# Fitting a nanobody to the helical face of an Hpt domain

How does a binder grip a surface that offers so little to hold? Our target is an Hpt domain-containing protein from Alphaproteobacteria, and the site is a mostly helical face where small alanines lie between an exposed phenylalanine and charged side chains of both signs. A partner has to cover the shallow, greasy part while giving those charges something in return for the water they lose.

Here is the target, which may be one domain of the full protein: MSISPRALERMKELIGGDETVLAEILQSFIDEAEPLAEAVLAAARDGRLDLLGRAAHTIKSSARDFGDAEFAELCAAIEFGSKHGALVDAMESSQLIARGCLTLKEELAAYIGRELNGETT

And here is the starting nanobody, 121 residues long: QVQLQESGGGLVQPGGSLRLSCAASGRTFDGALMSWFRQAPGKEREFVATASGNVGLTFYADSVQGRFTVSRDNAKNTVYLQMNSLKPEDTAVYYCAIIDVSGSVSDITYWGQGTQVTVSS

Structure prediction before any mutation:
């Protein structure tokens, strides 16, 4: 599972080639990744499959936007299982999504530092 | 042009087995969800089983868990449903559905025409 430089290049084209705006879009997800991961885990702990499915749907959209097709498929499968009451292990499902979300955060942060405004820490 | 063709339906006695197949043509669906639904006379269409493509997840409705097995062969672009220990309550038209999650905006669902399964003495 990994982001796609081609997908990020397409996003940049849609915004007129503005690398600063692209970095801001990616940073917006980076800032929300830990809250999203925690929300997914909390939904499973609370037995709220409706919330787990909605969170999976949201994260699926982000994974698709950044070209992580395999992570998007994982989110779609878990969203589907939640919708139909067919998840065998909601906690395991939530851990897969949460881990994927944090991995996506790390990859986007690396992309920004390496490919865009050259920020170093 | 995407087409789905179900096969393997028929008449079977209670306790018997059938294997349904659904072959897709027009494009490949390696990363899609491949699902089975069914509709009995006078009832709403209901979920039966789903197999993810690349992430190895399967889901089953409670009413078929332990009796039905979904599987797929991506090289043949085909999903299968092995139905064991069939009951009169399993009588329905069985539909193949492919949920394409790779789309740029939203998921796209393709439906087959259905195959009749009748479980009767």
């Amino acid at each position: 599972m990994s982001i796609s430089p081609r997908a990020l290049e397409r996003m940049k084209e849609l915004i007129g080639g503005d690398e600063t705006v692209l970095a801001e879009i990616l940073q917006s997800f980076i800032d929300e990744a830990e809250p999203l991961a925690e929300a997914v885990l909390a939904a499973a702990r609370d037995g709220r499959l409706d919330l787990l499915g909605r969170a999976a749907h949201t994260i699926k959209s982000s994974a698709r936007d950044f070209g992580d097709a395999e992570f998007a498929e994982l989110c779609a499968a878990i969203e589907f299982g939640s919708k139909h009451g067919a998840l065998v292990d909601a906690m395991e499902s939530s851990q897969l999504i949460a881990r994927g979300c944090l991995t996506l955060k790390e990859e986007l942060a690396a992309y920004i530092g390496r490919e865009l405004n050259g920020e170093t820490t | 042009q995407v087409q789905l063709q179900e096969s393997g339906g028929g008449l079977v006695q209670p306790g018997g087995s059938l294997r349904l197949s659904c072959a897709a043509s027009g494009r490949t669906f390696d990363g899609a969800l491949m699902s089975w639904f069914r509709q009995a006379p006078g009832k709403e269409r209901e979920f039966v089983a789903t197999a993810s493509g690349n992430v190895g997840l399967t889901f089953y409705a409670d009413s078929v868990q332990g009796r039905f097995t979904v599987s797929r062969d991506n090289a043949k672009n085909t999903v299968y449903l092995q139905m064991n220990s069939l009951k009169p309550e399993d009588t329905a038209v069985y539909y193949c559905a492919i949920i394409d999650v790779s789309g740029s905006v939203s998921d796209i669902t393709y439906w087959g025409q259905g195959t009749q399964v009748t479980v009767s003495s």

All structures and binding effects here are computed, not measured, and may be mistaken. Residues are numbered sequentially along each chain, with no antibody numbering scheme.

At the outset, the target's F80 is surrounded by the binder's L33, F37, F47, T50 and I99. The binder's CDR2 loop meets target E73 and the nonpolar surface nearby, while CDR3 reaches the target's K60 and R64. Each variant is made from the best design so far and compared with it.

## 1. V55T + I99A

We begin with V55T + I99A, which is expected to reduce affinity sharply. In the starting design, CDR2's V55 rests against target E70, E73 and L74, and CDR3's I99 against F80. Threonine trades a methyl group for a hydroxyl, and alanine removes most of a side chain. The variant cannot be placed reliably on the target. Lost nonpolar contact is a plausible cause, though we cannot divide the blame.

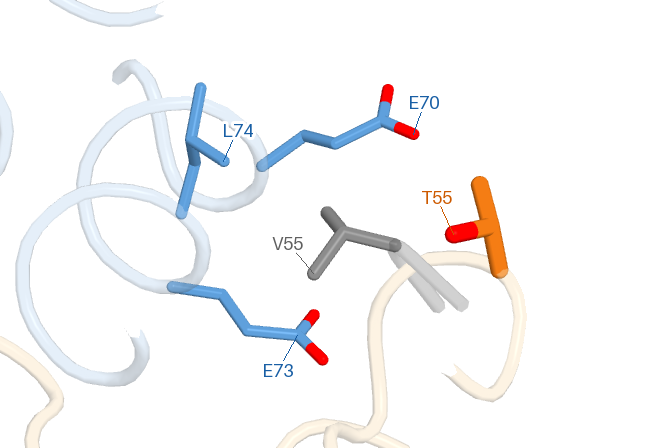
V55T beside target E70, E73 and L74, with the variant laid onto the earlier design's pose, the old side chain gray, the new one orange and target residues blue. These views use one predicted model apiece and draw its polar contacts as dashes; only those that persist from model to model count as bonds in the text.

## 2. N54T + D107N

With N54T + D107N, affinity is expected to fall. Threonine at position 54 in CDR2 keeps the hydrogen bonds that asparagine makes to target E73. The visible change is in CDR3, where D107 forms salt bridges with target K60 and R64 and the neutral asparagine only grazes them. Losing that charge pairing is the likelier explanation, although the substitutions are not tested apart.

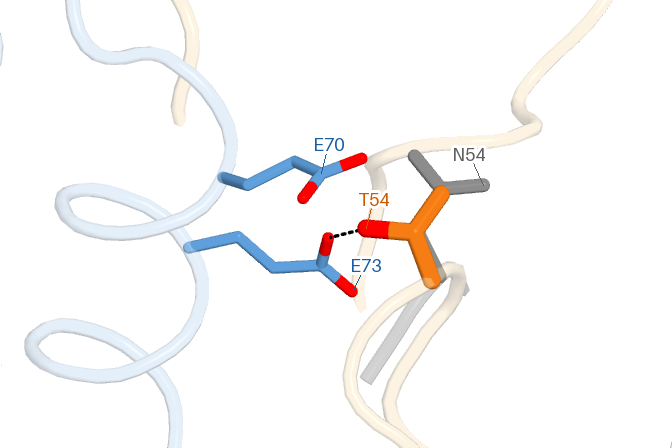
N54T with target E70 and E73.

## 3. S106V

S106V is expected to leave affinity about the same. This CDR3 serine just brushes target R64, and valine makes no lasting contact. Exchanging a polar side chain for a greasy one probably matters little when neither really engages the target.

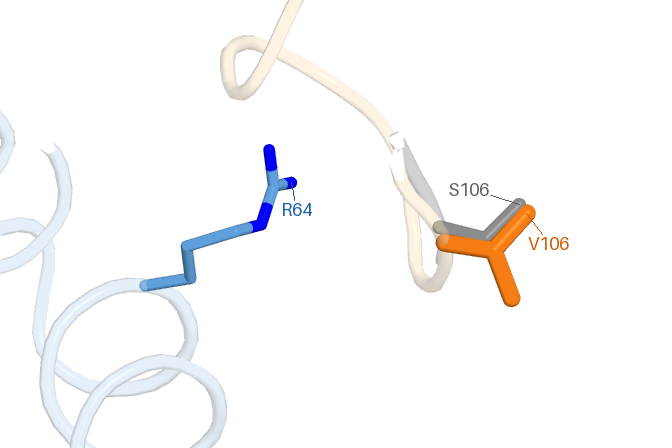
S106V with target R64.

## 4. T50W

For T50W, we expect a large reduction in affinity. The small T50 of CDR2 lies against target F80, and with tryptophan there the model finds no convincing complex. Pairing aromatic rings can be favorable, but the binder already surrounds F80, and there is probably no room for an indole.

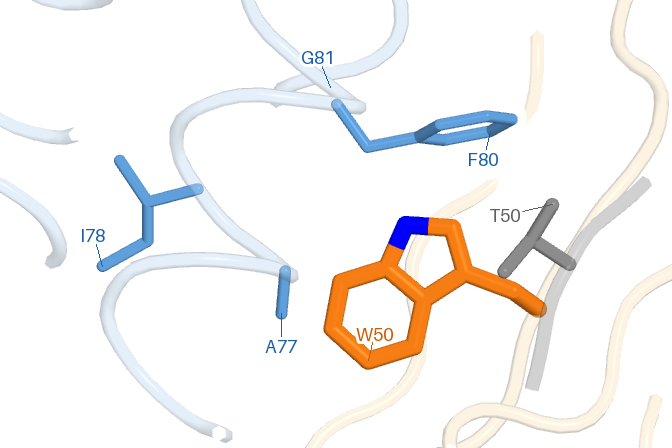
T50W with target A77, I78, F80 and G81.

## 5. S102T

Next comes S102T, with essentially no change expected in affinity. Neither serine nor threonine at this CDR3 position keeps in touch with the target. The hydroxyl is retained, and the added methyl group seems to have nothing to help or hinder.

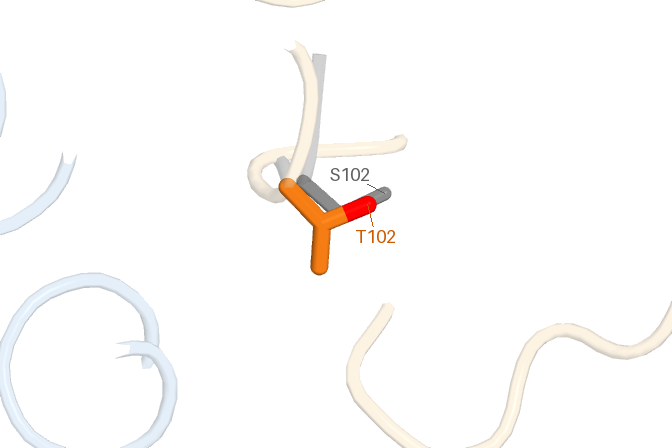
S102T, with no target residue close enough to be drawn.

## 6. S52D

S52D is expected to reduce affinity greatly. The CDR2 serine sits within light reach of target E73 and A77, whereas the aspartate variant has no dependable binding arrangement. We can infer that a larger, negative side chain suits this spot poorly, since it would face a glutamate on one side and a methyl group on the other.

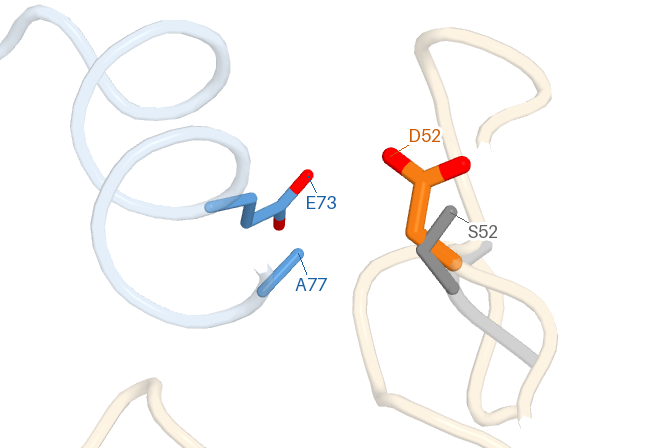
S52D with target E73 and A77.

## 7. G53L + D107Y

The pair G53L + D107Y is expected to enhance affinity. In CDR2, leucine keeps the backbone hydrogen bond that glycine makes to target E73. Around it, the binder's A32 and V55 gain backbone hydrogen bonds to E73, and N54 settles against the same residue.

In CDR3, tyrosine gives up the salt bridges to target K60 and R64, but it also removes a negative charge from beside target E79. It hydrogen-bonds to K60 and E79 and lies along the lysine. Meanwhile, the binder's framework F37 loses contact with target F80 and H84. This variant alone cannot say which substitution helps. We carry both forward in the new best design so far.

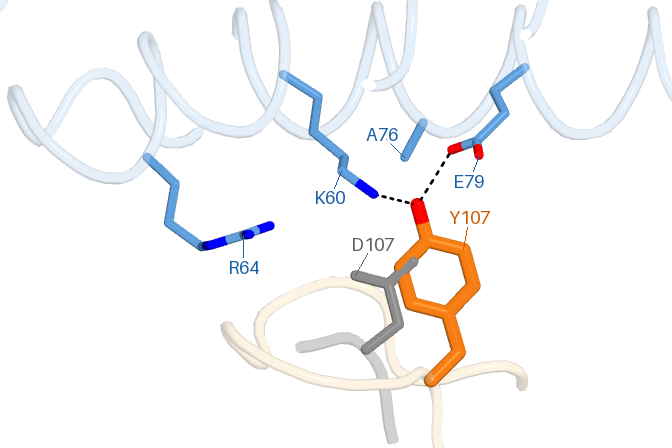
D107Y with target K60, R64, A76 and E79.

## 8. D30E + S35A

Affinity is expected to drop with D30E + S35A, both in CDR1. Position 30 stays on the fringe of target E73 with either acid, and position 35 loses its faint contact with target F80. Over in CDR3, a backbone hydrogen bond from S104 to target R64 disappears. That hints at a shift in how the binder sits, but these contacts do not single out a cause.

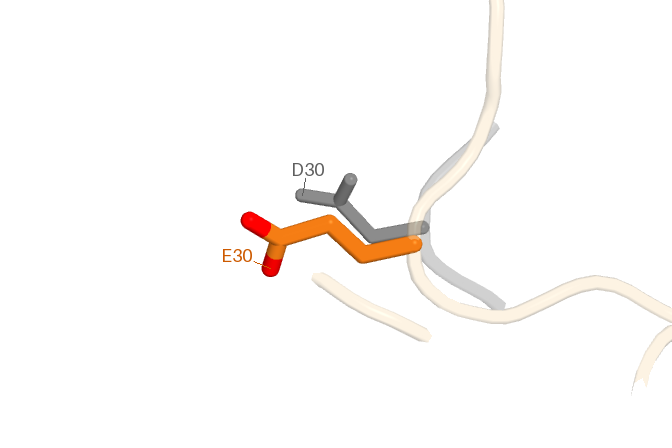
D30E, with no target residue close enough to be drawn.

## 9. F59I

On its own, F59I is expected to reduce affinity. The CDR2 phenylalanine spreads over target A77, I78, G81, A86 and L87. Isoleucine keeps most of that patch but misses I78. The binder also loses V55's nonpolar contact with target E73 and S104's hydrogen bond to R64, while its Q65 newly meets target V88. A flat ring seems to fit this shallow surface better than a shorter, branched side chain.

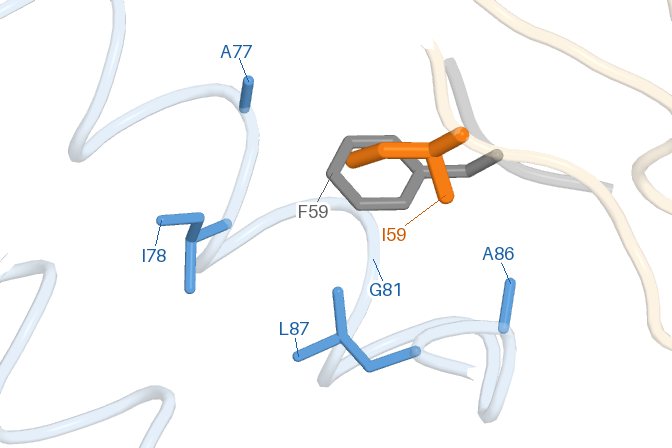
F59I with target A77, I78, G81, A86 and L87.

## 10. L33F + L53I

A steep loss of affinity is expected from L33F + L53I. Beforehand, CDR1's L33 nestles against target A77 and F80, and CDR2's L53 bonds to E73 through its backbone. Afterward, no trustworthy complex emerges. Phenylalanine may crowd F80, or isoleucine, which branches close to the backbone, may distort the loop. Either could be responsible.

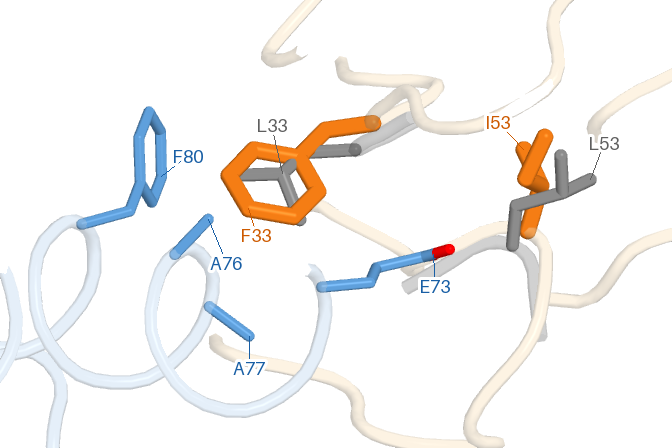
L33F and L53I with target E73, A76, A77 and F80.

## 11. S35N + F59W

S35N + F59W is expected to reduce affinity by a wide margin. Both side chains grow, one at the edge of target F80 and the other over the patch running from target A77 to L87, and the binder's placement becomes uncertain. Crowding is a reasonable guess. Position 59 may need a closely matched shape, although here S35N could also account for the loss.

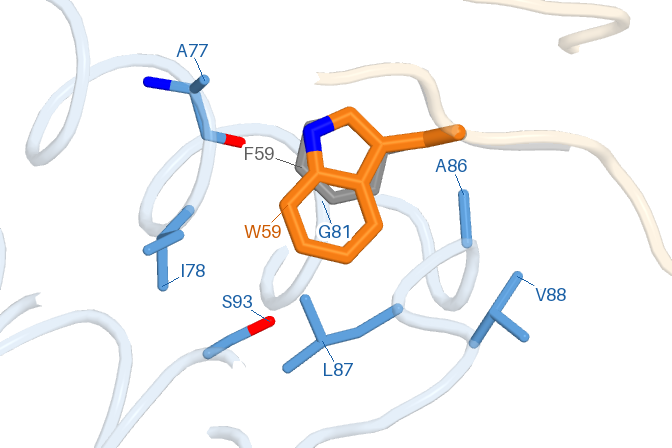
F59W with target A77, I78, G81, A86, L87, V88 and S93.

## 12. L53G

Now we restore glycine with L53G, keeping Y107, and affinity is expected to fall steeply. The backbone at position 53 still bonds to target E73, and the binder's F37 regains target F80 and H84. However, the backbone hydrogen bonds from binder A32 to E73 and from S104 to R64 are lost.

This variant isolates the leucine's contribution, yet its side chain shows no direct contact with the target. Glycine leaves a backbone very flexible, so leucine may help by holding CDR2 and its neighbors in a suitable shape.

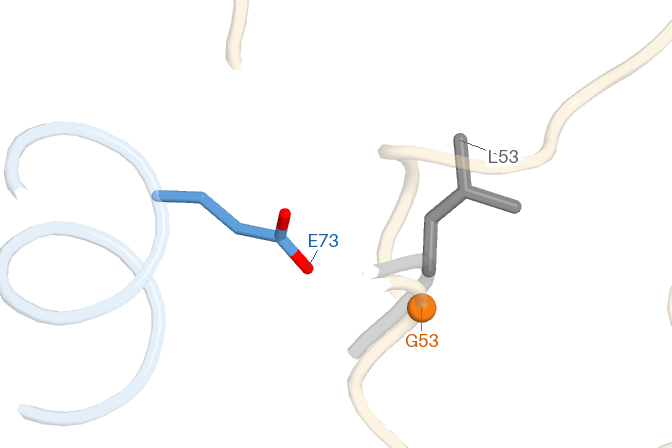
L53G with target E73.

## 13. Y107D

Restoring aspartate with Y107D, while keeping L53, is expected to enhance affinity. Tyrosine's hydrogen bonds to target K60 and E79 give way to salt bridges with K60 and R64. The binder also gains contacts from L33 to target A76 and from F37 to F80, along with a backbone hydrogen bond from V105 to R64. Its L57 lets go of target L74 and I78.

Pairing with the positive residues apparently outweighs the repulsion from nearby target E79, which also fits the result with D107N. The gain in variant 7 therefore seems to come from the leucine, in spite of the tyrosine. This becomes the best design so far, with L53 and D107.

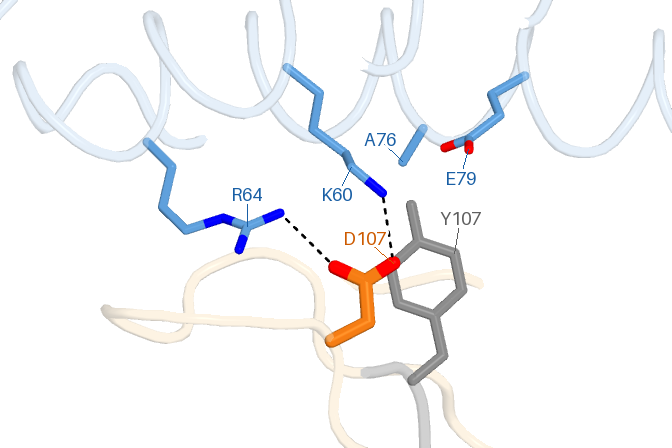
Y107D with target K60, R64, A76 and E79.

## 14. L53G + G103S

We expect L53G + G103S to reduce affinity substantially. Position 53 again keeps its backbone bond to target E73, but the binder's A32 loses its hydrogen bond there, and S52 and N54 no longer press against the glutamate. In CDR3, G103 bonds to target R64 through its backbone, while serine makes no sustained contact. The loosening around E73 echoes variant 12, and the serine may add a cost of its own.

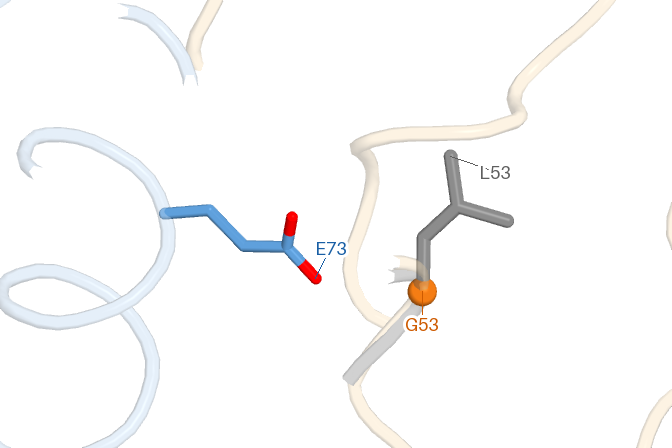
L53G with target E73.

## 15. S52H + G103Q

For S52H + G103Q, the expected reduction in affinity is large. In the best design so far, S52 fits against target E73 and the backbone of G103 bonds to target R64. With both enlarged, the model gives no credible arrangement. As with S52D, space at position 52 may be short, but glutamine could equally be upsetting the CDR3 loop.

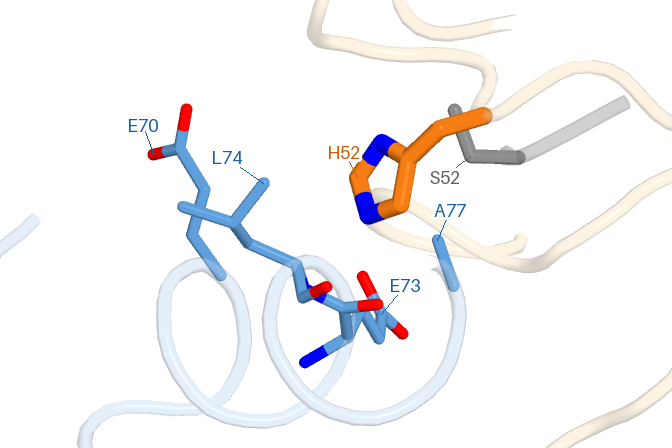
S52H with target E70, E73, L74 and A77.

## 16. L53N + V55Y

L53N + V55Y is expected to reduce affinity heavily. Asparagine preserves the backbone bond from position 53 to target E73. Tyrosine at position 55 keeps target L74 and reaches M1, but gives up valine's contacts with E70 and E73, including its backbone hydrogen bond. The big ring may pull this part of CDR2 away from E73, though replacing the leucine could matter as well.

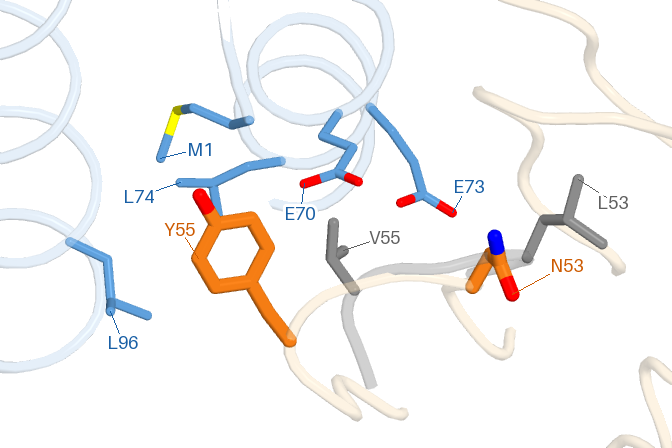
V55Y and L53N with target M1, E70, E73, L74 and L96.

## What this target wants from a binder

The best design overall is variant 13, which differs from the start only by G53L. It is expected to enhance affinity greatly over the starting nanobody, although its modelled interface is only moderately confident.

Its sequence is: QVQLQESGGGLVQPGGSLRLSCAASGRTFDGALMSWFRQAPGKEREFVATASLNVGLTFYADSVQGRFTVSRDNAKNTVYLQMNSLKPEDTAVYYCAIIDVSGSVSDITYWGQGTQVTVSS

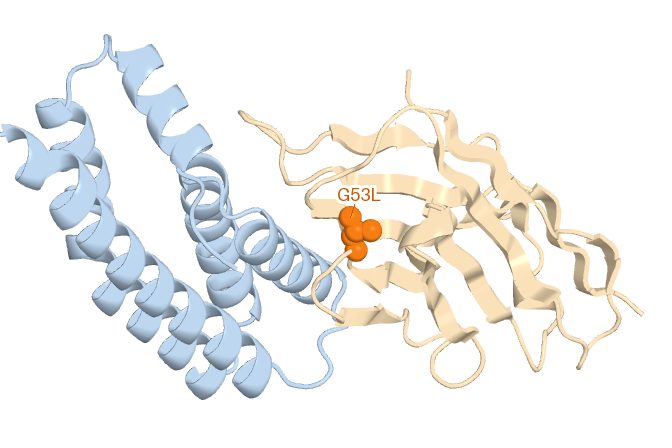
The whole final complex, with the target pale blue, the binder pale orange and the side chain that differs from the start shown as orange spheres.

The predictions favor a binder that gathers closely around target E73, using the backbones of A32, L53, N54 and V55 together with the polar side chain at position 54. Leucine at 53 is strongly preferred to glycine, probably for its effect on loop shape. Its neighbors do best as a small, uncharged serine at 52 and a compact, nonpolar valine at 55.

Over the greasy part of the site, the predictions favor a snug fit. The binder's L33, F37, F47, T50 and I99 enclose target F80, and phenylalanine at 59 covers target A77, G81, A86 and L87. For the target's K60 and R64, they favor aspartate at binder position 107, supported by backbone hydrogen bonds to R64 from V101, G103 and V105. Positions 102 and 106 tolerate the modest changes tried.

They argue against bulk at binder position 50, an acid at 52, glycine at 53, isoleucine at 59 and giving up the negative charge at 107. Enlarging L33, V55, F59 or G103, or trimming I99, also looks risky, though that evidence comes only from paired substitutions.